The target was a HEAT repeat domain-containing protein from the Patescibacteria group.

Target sequence: MQNSLDFLYSRLERYLKQVGMVYKKGEFEKITFSKGYYWSAVKELQDSEKLFLKNIPGIKKSLLISLGEEKSAKRKSFTLHLLGWSRDYIVIPKVLTSYFKDRNISVANAAARAFFPMFASGKTNLPLEKVLKLLGRRNKYLKNKALGILAFSNRNDLLRIKKTVRLSYLKHLLDSGEPMISEPAKLLFQKISRIRS

Starting antibody Fv, with heavy (HC) and light (LC) chains each numbered sequentially: VH: EVQLVESGAEVVKPGASVKMSCKASGYTFTIFDIHWIKQTPGQGLEWIGAIDTDDGDTSYTQKFKVKATLTSDKSSSTAYMQLSSLTSEDSAVYFCARFPEPWESDKDYWGQGTSVTVSS VL: DIVMTQSPASLTVSLGQRATISCRASKSVDDDDDSDLHWYQQRPGQPPKLLIYLASNLASGVPARFNGSGSGTDFTLNIHPVEEEDAATYYCQHSDPFLSTFGSGTKLEIK

Computed backbone of the complex, before any changes:
């Protein structure tokens, strides 16, 4: 199992570098998801995603054991990323959200990135408390993911968010000079403003 | 109005255990952690630990990992701390607190303190 | 665990003067562009109250005469001008998602 896991980690590392290159070119629409997992519109990315989708569901328990025993932040991050293709929408969302508060930015980011397609595809409920803890992190990538998750919430959850997040804080995020923060904050603000209680 | 109300003073014998409570009101209990702080004359404030009131996950300072046990009850919006194997060094005031989160406010909330006296 | 060391342990300051309290962490408490370092005031017989969060931001209702500065391992709380109501013990605190640690405390007396 360890040798096959090292193969998947190596492929994942290459995959994530390719994702970064797509974003650097401004081609954001090519990174897509469906049915609770990333499934991109770019062939070289999709080839890796097919490999993960084929192999990850069958080794889910081994990945969870590895995650619980692992001391390396890098390897934890890789395992959390891979769990995004587990096709388990009962256990894995809870595991991923428990890592949102991890001190290591890369570990928290991996968990949030893997979780987002599950939530945005309607496969799991809003874990409001854990997403708010993610929003409270100062790192712009973590704030971006928290705001994205909140903005994909349904009407009932948007009402909960409106009651919980003070309007002045949301307006402060709108005025950020950082587009990774201000753009998803704008989307969330627009959605909250449209709901009538 | 956010309030944390702690249980009353305890006078206990060495070797016993004590369990104190912190009842929260005025906010959604599961959205904020509850922290516990020990204060003795001459030693100031010592952070004991915190509990995630949503999932029950706990964190402790190494000194208190065996001494203290944190629990909570969502249905009553109450956090608890149990201290075991009490000695005179455990005589102190124990606070519960809710620390601020930037998306809600910059205000902290503290209980009034529970005095524990360990007397032979 | 991080050790937080305050100095001095106590100080006496004349009304209207400046009080300076130092806090040193055993390792850096920085997280991105911010420092996970906070200041609390505790008046006799009361629970602590937050004064300053993230090294330099005043909490709601805290007078502008309180000023926090520093980064990394070295932090300072300044009170100027000192007023009678400022007689209290001051604590620095490091807090991260897992652990929190208070400094040893500094007792401020007004003469």
């Amino acid at each position: 199992m360890q040798n096959s896991l090292d193969f998947l980690y190596s492929r994942l590392e290459r995959y994530l570098k390719q994702v970064g290159m797509v974003y650097k070119k401004g081609e954001f629409e090519k990174i897509t998801f469906s049915k609770g997992y990333y499934w991109s519109a770019v062939k070289e990315l999709q080839d890796s995603e097919k490999l993960f989708l084929k192999n990850i569901p069958g080794i889910k328990k081994s990945l969870l054991i590895s995650l619980g025993e692992e001391k390396s932040a890098k390897r934890k991050s890789f395992t959390l990323h891979l769990l995004g293709w587990s096709r388990d929408y009962i256990v894995i969302p809870k595991v991923l959200t428990s890592y949102f508060k991890d001190r290591n930015i890369s570990v928290a980011n991996a968990a949030a990135r893997a979780f987002f397609p599950m939530f945005a595809s309607g496969k799991t409920n809003l874990p409001l408390e854990k997403v708010l803890k993610l929003l409270g992190r100062r790192n712009k990538y973590l704030k971006n993911k928290a705001l994205g998750i909140l903005a994909f919430s349904n009407r009932n959850d948007l009402l909960r968010i409106k009651k919980t997040v003070r309007l002045s804080y949301l307006k402060h995020l709108l005025d950020s000079g950082e587009p990774m923060i201000s753009e998803p904050a704008k989307l969330l603000f627009q959605k909250i403003s449209r709901i009538r209680s | 109005e956010v309030q944390l109300v702690e249980s009353g003073a305890e006078v206990v014998k060495p070797g016993a255990s004590v369990k104190m409570s912190c009842k929260a009101s005025g906010y959604t209990f599961t959205i904020f952690d509850i922290h516990w702080i020990k204060q003795t004359p001459g030693q100031g404030l010592e952070w004991i630990g915190a509990i995630d009131t949503d999932d029950g996950d706990t964190s402790y300072t190494q000194k208190f990992k065996v001494k203290a046990t944190l629990t909570s009850d969502k249905s009553s919006s109450t956090a608890y701390m149990q201290l075991s194997s009490l000695t005179s060094e455990d005589s102190a005031v124990y606070f519960c607190a809710r620390f601020p989160e930037p998306w809600e406010s910059d205000k902290d909330y503290w209980g009034q303190g529970t005095s524990v006296t360990v007397s032979s | 665990d991080i050790v937080m060391t305050q100095s001095p342990a106590s100080l006496t300051v004349s009304l209207g003067q400046r009080a300076t309290i130092s806090c040193r962490a055993s390792k850096s408490v920085d997280d991105d562009d911010d420092s996970d370092l906070h200041w609390y005031q505790q008046r006799p017989g009361q629970p602590p109250k937050l004064l300053i969060y993230l090294a330099s931001n005043l909490a709601s209702g805290v007078p502008a005469r309180f000023n926090g500065s520093g980064s990394g391992t070295d932090f300072t709380l300044n009170i100027h001008p000192v007023e009678e109501e400022d007689a209290a013990t001051y604590y620095c605190q490091h807090s991260d998602p897992f652990l929190s640690t208070f400094g040893s405390g500094t007792k401020l007396e007004i003469k």

All structures and effects on binding were computed, not measured.

Round 1 tried HC W103F in CDR-H3. HC Trp103 lay against target Leu132, Leu135, Thr164 and Tyr169, and hydrogen-bonded to the backbones of Leu132 and Arg166. The variant was dropped, with weaker predicted binding. Phe kept Leu132, Tyr169 and the Arg166 bond, but its smaller ring lacks the indole NH, which probably cost packing and the Leu132 bond.

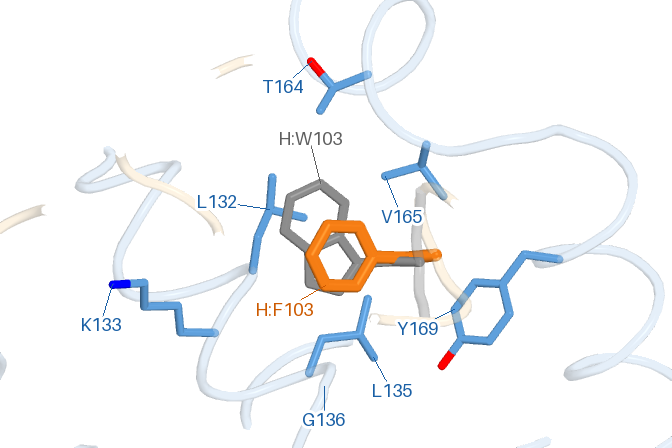
HC W103F near target Leu132, Leu135 and Tyr169, with the old side chain gray, the new one orange and target residues blue. In every panel, a dashed line is a polar contact in that particular model; the description keeps to bonds found in a majority of the models.

Round 2 tried HC D57Q + LC D31G + LC D32L. HC Asp57 formed a salt bridge with target Lys101, while the CDR-L1 aspartates grazed target Arg138 and, for LC Asp32, Asn139. As a result of these edits, predicted affinity was lost. LC Leu32 reached target Glu178 and Ile181, and its loop gained backbone bonds to Arg138. These may not have repaid the salt bridge that neutral HC Gln57 gave up.

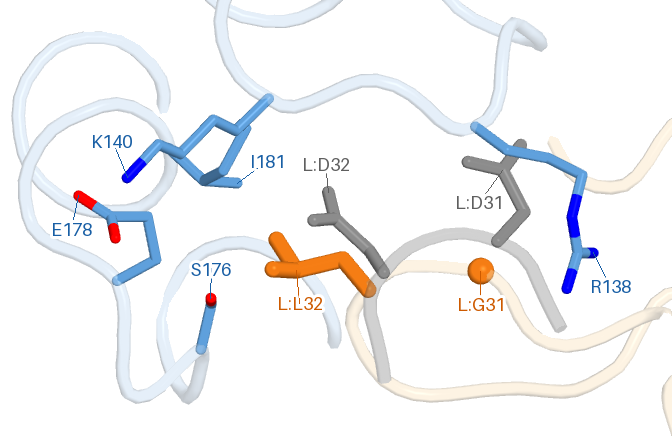
LC D31G + D32L near target Arg138, Glu178 and Ile181, with the old binder laid onto the new pose.

Round 3 tried HC I31F in CDR-H1, where Ile only brushed target Glu129, Leu132 and Thr164. The prediction was a large improvement, and the variant became the template. Phe settled against all three and Leu128, while HC Thr30 gained a hydrogen bond to target Glu129. The larger ring likely covered a partly hydrophobic helical surface that Ile had left underfilled.

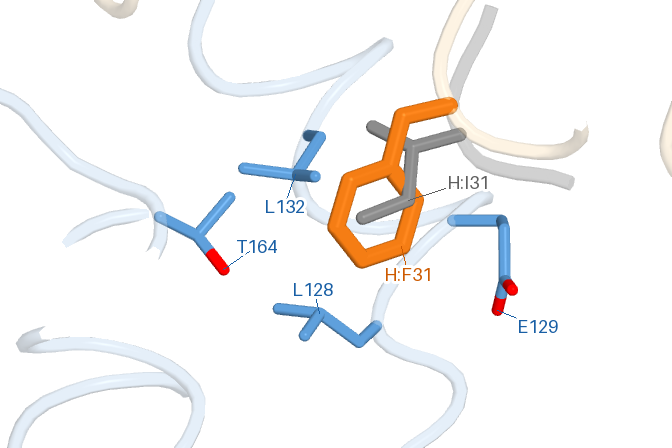
HC I31F beside target Leu128, Glu129, Leu132 and Thr164.

Round 4 tried HC W103F + LC D36G + LC P97N. HC Trp103 held its earlier contacts plus target Val165, LC Asp36 paired with target Arg138, and LC Pro97 had no stable partner. The variant was dropped, predicted to bind far worse. LC Asn97 met target Arg137, but HC Phe103 covered less surface, the LC Asp36 salt bridge vanished and HC Thr30 left target Glu129. These losses plausibly added up.

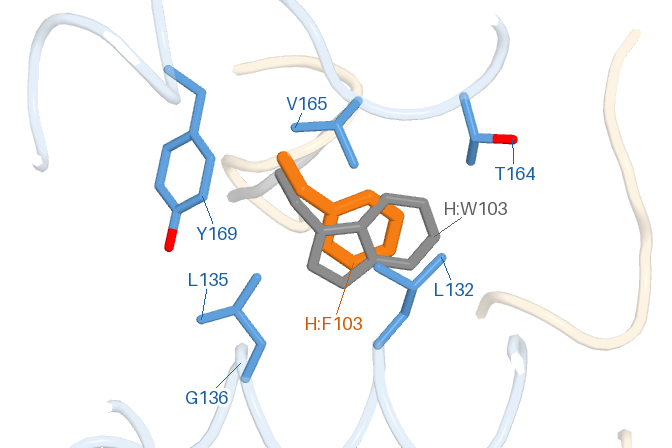
HC W103F near target Leu132, Val165 and Tyr169.

Round 5 tried HC W103F + LC P97N, replacing the Trp bonded to target Leu132 and the unengaged CDR-L3 proline. Predicted affinity fell sharply. HC Phe103 lacked that bond and the target Leu135 contact, and LC Asn97 only skimmed target Arg137. Keeping LC Asp36 had not prevented the loss.

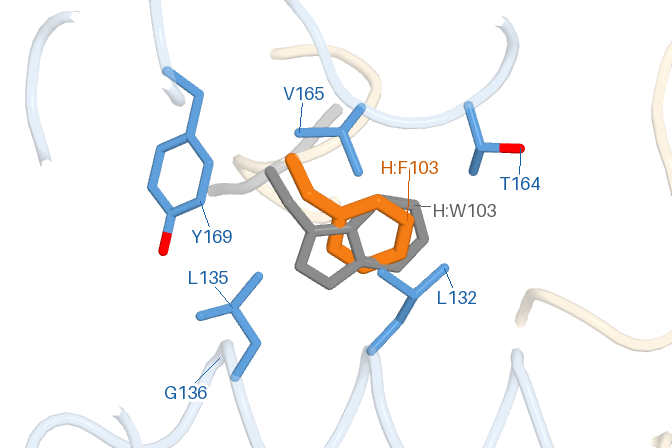
HC W103F near target Leu132, Leu135 and Thr164.

Round 6 tried HC D33I + HC D55E + LC F98R. HC Asp33 paired with target Lys133, HC Asp55 with target Lys101 and Lys130, and LC Phe98 rested on target Lys101, Asp102 and Arg103. This was a large predicted regression from the template, and no reliable complex emerged. Removing an acid and adding an Arg probably suited this basic surface poorly, though no edit was isolated.

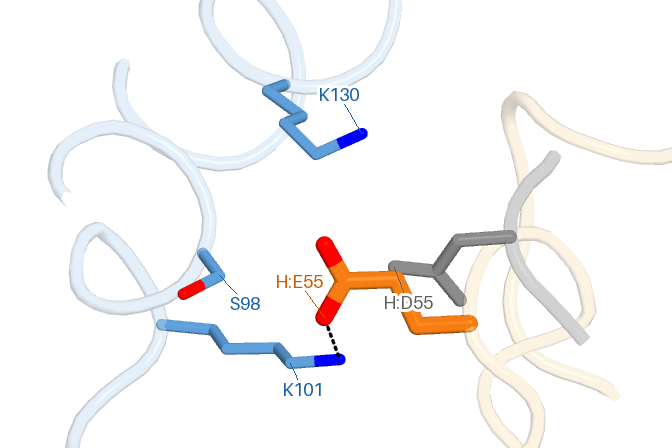
HC D55E near target Ser98, Lys101 and Lys130.

Round 7 tried LC P97N alone, at the proline without a steady contact. The variant showed essentially no predicted gain or loss and was not kept. Asn only grazed target Gly136 and Arg137, suggesting a tolerant position at the rim.

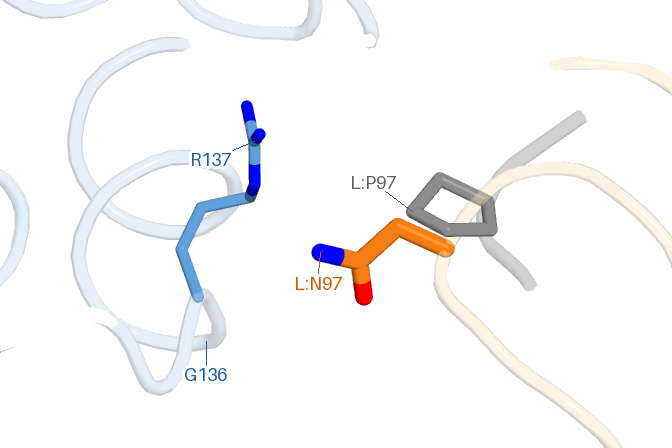
LC P97N near target Gly136 and Arg137.

Round 8 tried HC W103F alone, now alongside HC Phe31, with Trp spanning target Leu132 to Tyr169 as before. Much predicted affinity was lost. Phe gave up target Leu135, Val165 and the Leu132 hydrogen bond, apparently fitting this template less well. That edit was enough to account for rounds 4 and 5.

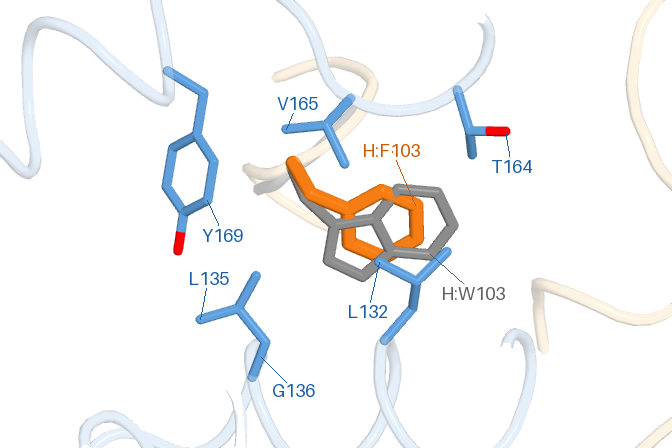
HC W103F near target Leu132, Leu135 and Val165.

Round 9 tried HC D55G in CDR-H2, where Asp bridged target Lys101 and Lys130. The model gave a large regression from the template. Gly made no lasting contact. A carboxylate between these lysines appeared important, although glycine may also have loosened the loop.

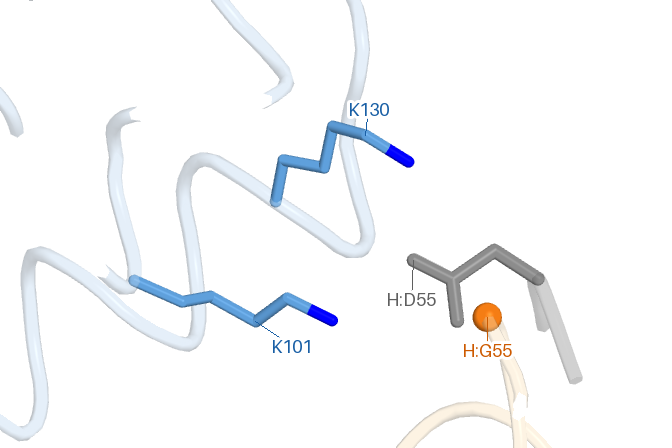
HC D55G near target Lys101 and Lys130.

Round 10 tried HC D54V + HC D55R + LC D96P. All three aspartates formed salt bridges: HC Asp54 with target Lys130, despite nearby Glu129, HC Asp55 with target Lys101 and Lys130, and LC Asp96 with target Arg103. The variant was dropped, with far weaker predicted binding. Its placement was uncertain, but losing these acids and pointing Arg toward lysines likely spoiled the charge match.

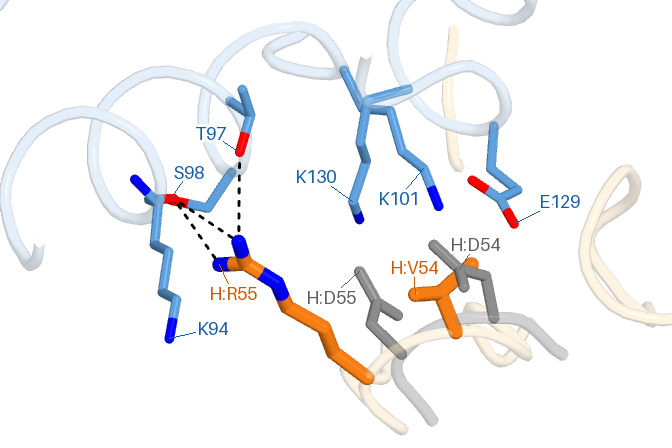
HC D54V + D55R near target Lys101, Glu129 and Lys130.

Round 11 tried HC P100I + HC W103F + LC D36G. HC Pro100 had no steady target contact, HC Trp103 occupied the patch around target Leu132, and LC Asp36 paired with target Arg138. Predicted affinity was gained, and all three edits entered the template. HC Phe103 now contacted target Leu132, Leu135, Gly136, Val165 and Tyr169. HC Glu104 reached target Thr164, HC Asp106 formed a salt bridge with target Arg166, and LC Asp32 bonded to the backbone of target Lys140. HC Ile100 stayed unengaged and LC Gly36 lost the salt bridge. Since the other two edits had fared badly in round 4, removing the proline may have let CDR-H3 reseat around Phe, but P100I was never tested alone.

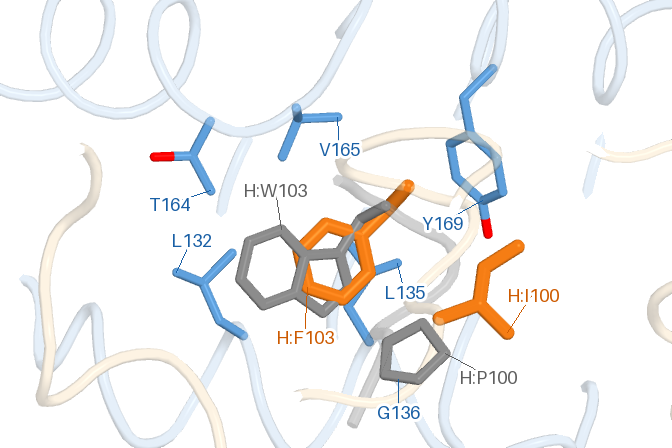
HC P100I + W103F near target Leu135, Gly136 and Tyr169.

Round 12 tried HC F31I + HC E101S + HC F103Y. The two Phe rings shared target Leu132 and covered its surroundings, while HC Glu101 skimmed target Gly136. The result was a large predicted regression, without a dependable pose. Undoing round 3 probably hurt, and a Tyr hydroxyl may have been hard to bury, but the effects could not be separated.

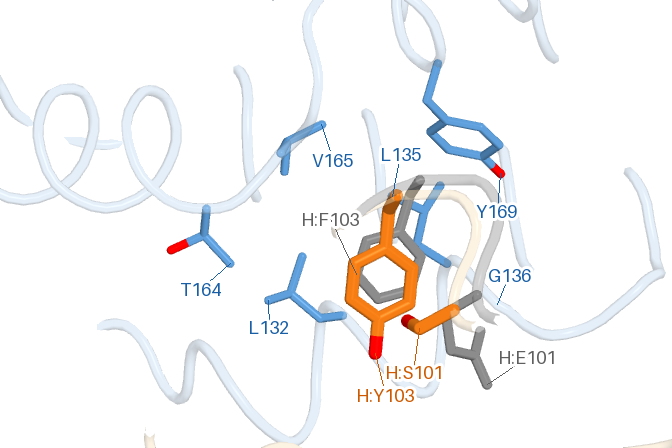
HC E101S + F103Y near target Leu132, Gly136 and Tyr169.

Round 13 tried HC S105A + LC D34E, whose original residues lightly touched target Arg166 and Arg138, respectively. The variant was kept as the template, with better predicted binding. HC Ala105 remained marginal, whereas LC Glu34 lay against target Arg138. The longer acid perhaps reached better, though no salt bridge appeared and neither edit was tested separately.

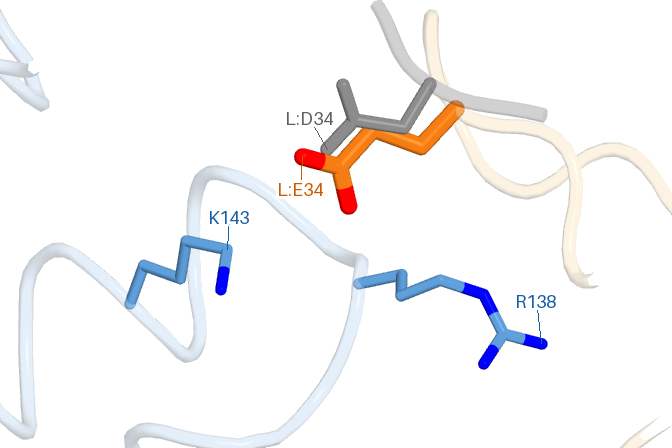
LC D34E near target Arg138 and Lys143.

Round 14 tried LC L99T, at a CDR-L3 residue with no regular target partner. Predicted affinity was about unchanged, and the template stood. Thr just reached target Arg103, while HC Asp54 lost its salt bridge to target Lys130. The edited side chain seemed peripheral.

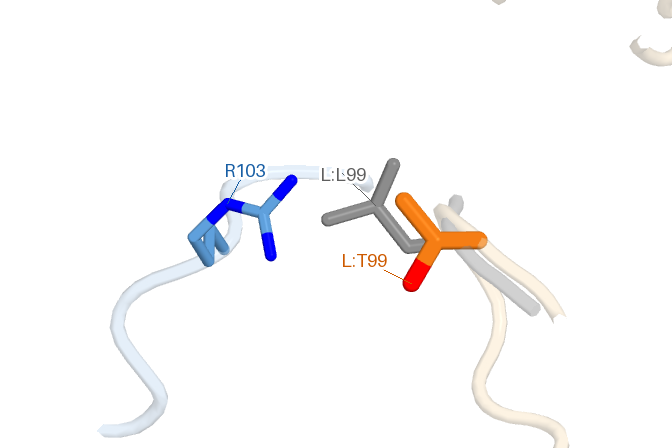
LC L99T near target Arg103.

Round 15 tried LC S95Y, where Ser made a backbone hydrogen bond to target Arg138. The prediction showed no real change, so Ser stayed. Tyr preserved the bond, as expected for a contact needing no particular side chain.

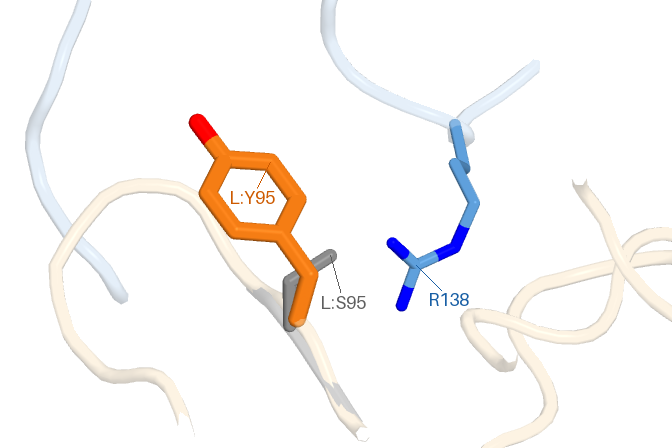
LC S95Y near target Arg138.

Round 16 tried HC E104Y + LC F98D. HC Glu104 rested on target Thr164, and LC Phe98 on target Lys101. The variant was dropped, predicted to bind far worse. HC Tyr104 added target Leu132, LC Asp98 paired with target Arg103, and HC Phe103 traded target Gly136 for Leu147 and Leu173. These contacts did not readily explain the loss.

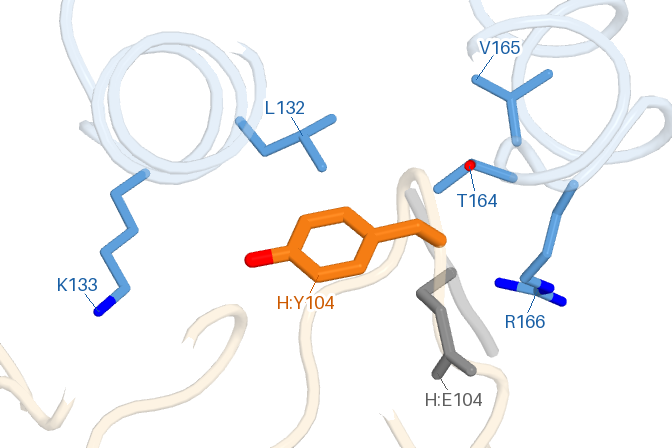
HC E104Y near target Leu132, Thr164 and Arg166.

Round 17 tried HC D54A + HC D55Q + HC P102Q. The aspartates paired with target Lys130, and HC Asp55 also with Lys101. HC Pro102 lay against target Tyr169 and made a backbone bond to Arg166. Predicted affinity fell steeply. HC Gln102 kept both contacts, but HC Ala54 and Gln55 offered only packing. The lost salt bridges were the likeliest cause, consistent with round 9.

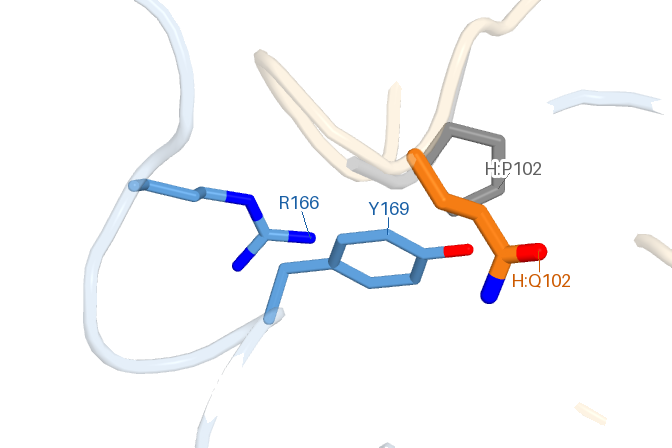
HC P102Q near target Arg166 and Tyr169.

The best design was the round 13 template, carrying HC I31F + P100I + W103F + S105A and LC D34E + D36G. Its modelled interface was confident and its predicted binding far better than the start.

Final sequence: VH: EVQLVESGAEVVKPGASVKMSCKASGYTFTFFDIHWIKQTPGQGLEWIGAIDTDDGDTSYTQKFKVKATLTSDKSSSTAYMQLSSLTSEDSAVYFCARFIEPFEADKDYWGQGTSVTVSS VL: DIVMTQSPASLTVSLGQRATISCRASKSVDDDDESGLHWYQQRPGQPPKLLIYLASNLASGVPARFNGSGSGTDFTLNIHPVEEEDAATYYCQHSDPFLSTFGSGTKLEIK

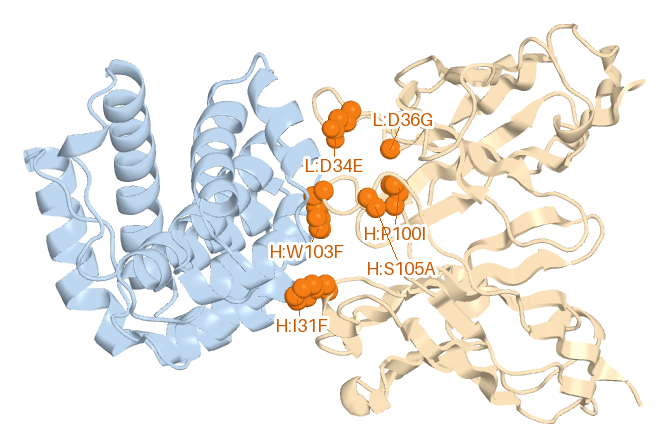
The final complex, with the target pale blue, the binder pale orange and side chains that differ from the start as orange spheres.

The predictions favored aromatic packing around target Leu132, flanked by acids. Phe suited HC position 31, against target Leu128, Glu129 and Thr164. HC position 103 placed a ring against target Leu135 and Tyr169, with a backbone bond to Arg166. Trp was preferred there with HC Pro100, and Phe succeeded only alongside HC Ile100 and LC Gly36.

The favored acids were HC Asp33, Asp52, Asp54, Asp55 and Asp57 facing target Lys101, Lys130 and Lys133, with the clearest evidence for HC Asp55. HC Asp106 met target Arg166, LC Asp96 met target Arg103, and LC Asp31 and Glu34 met target Arg138. LC positions 95, 97 and 99 tolerated the single edits tried, without gain. The predictions argued against neutralizing or reversing the CDR-H2 acids, shrinking HC Phe31, or assuming that extra contacts meant tighter binding.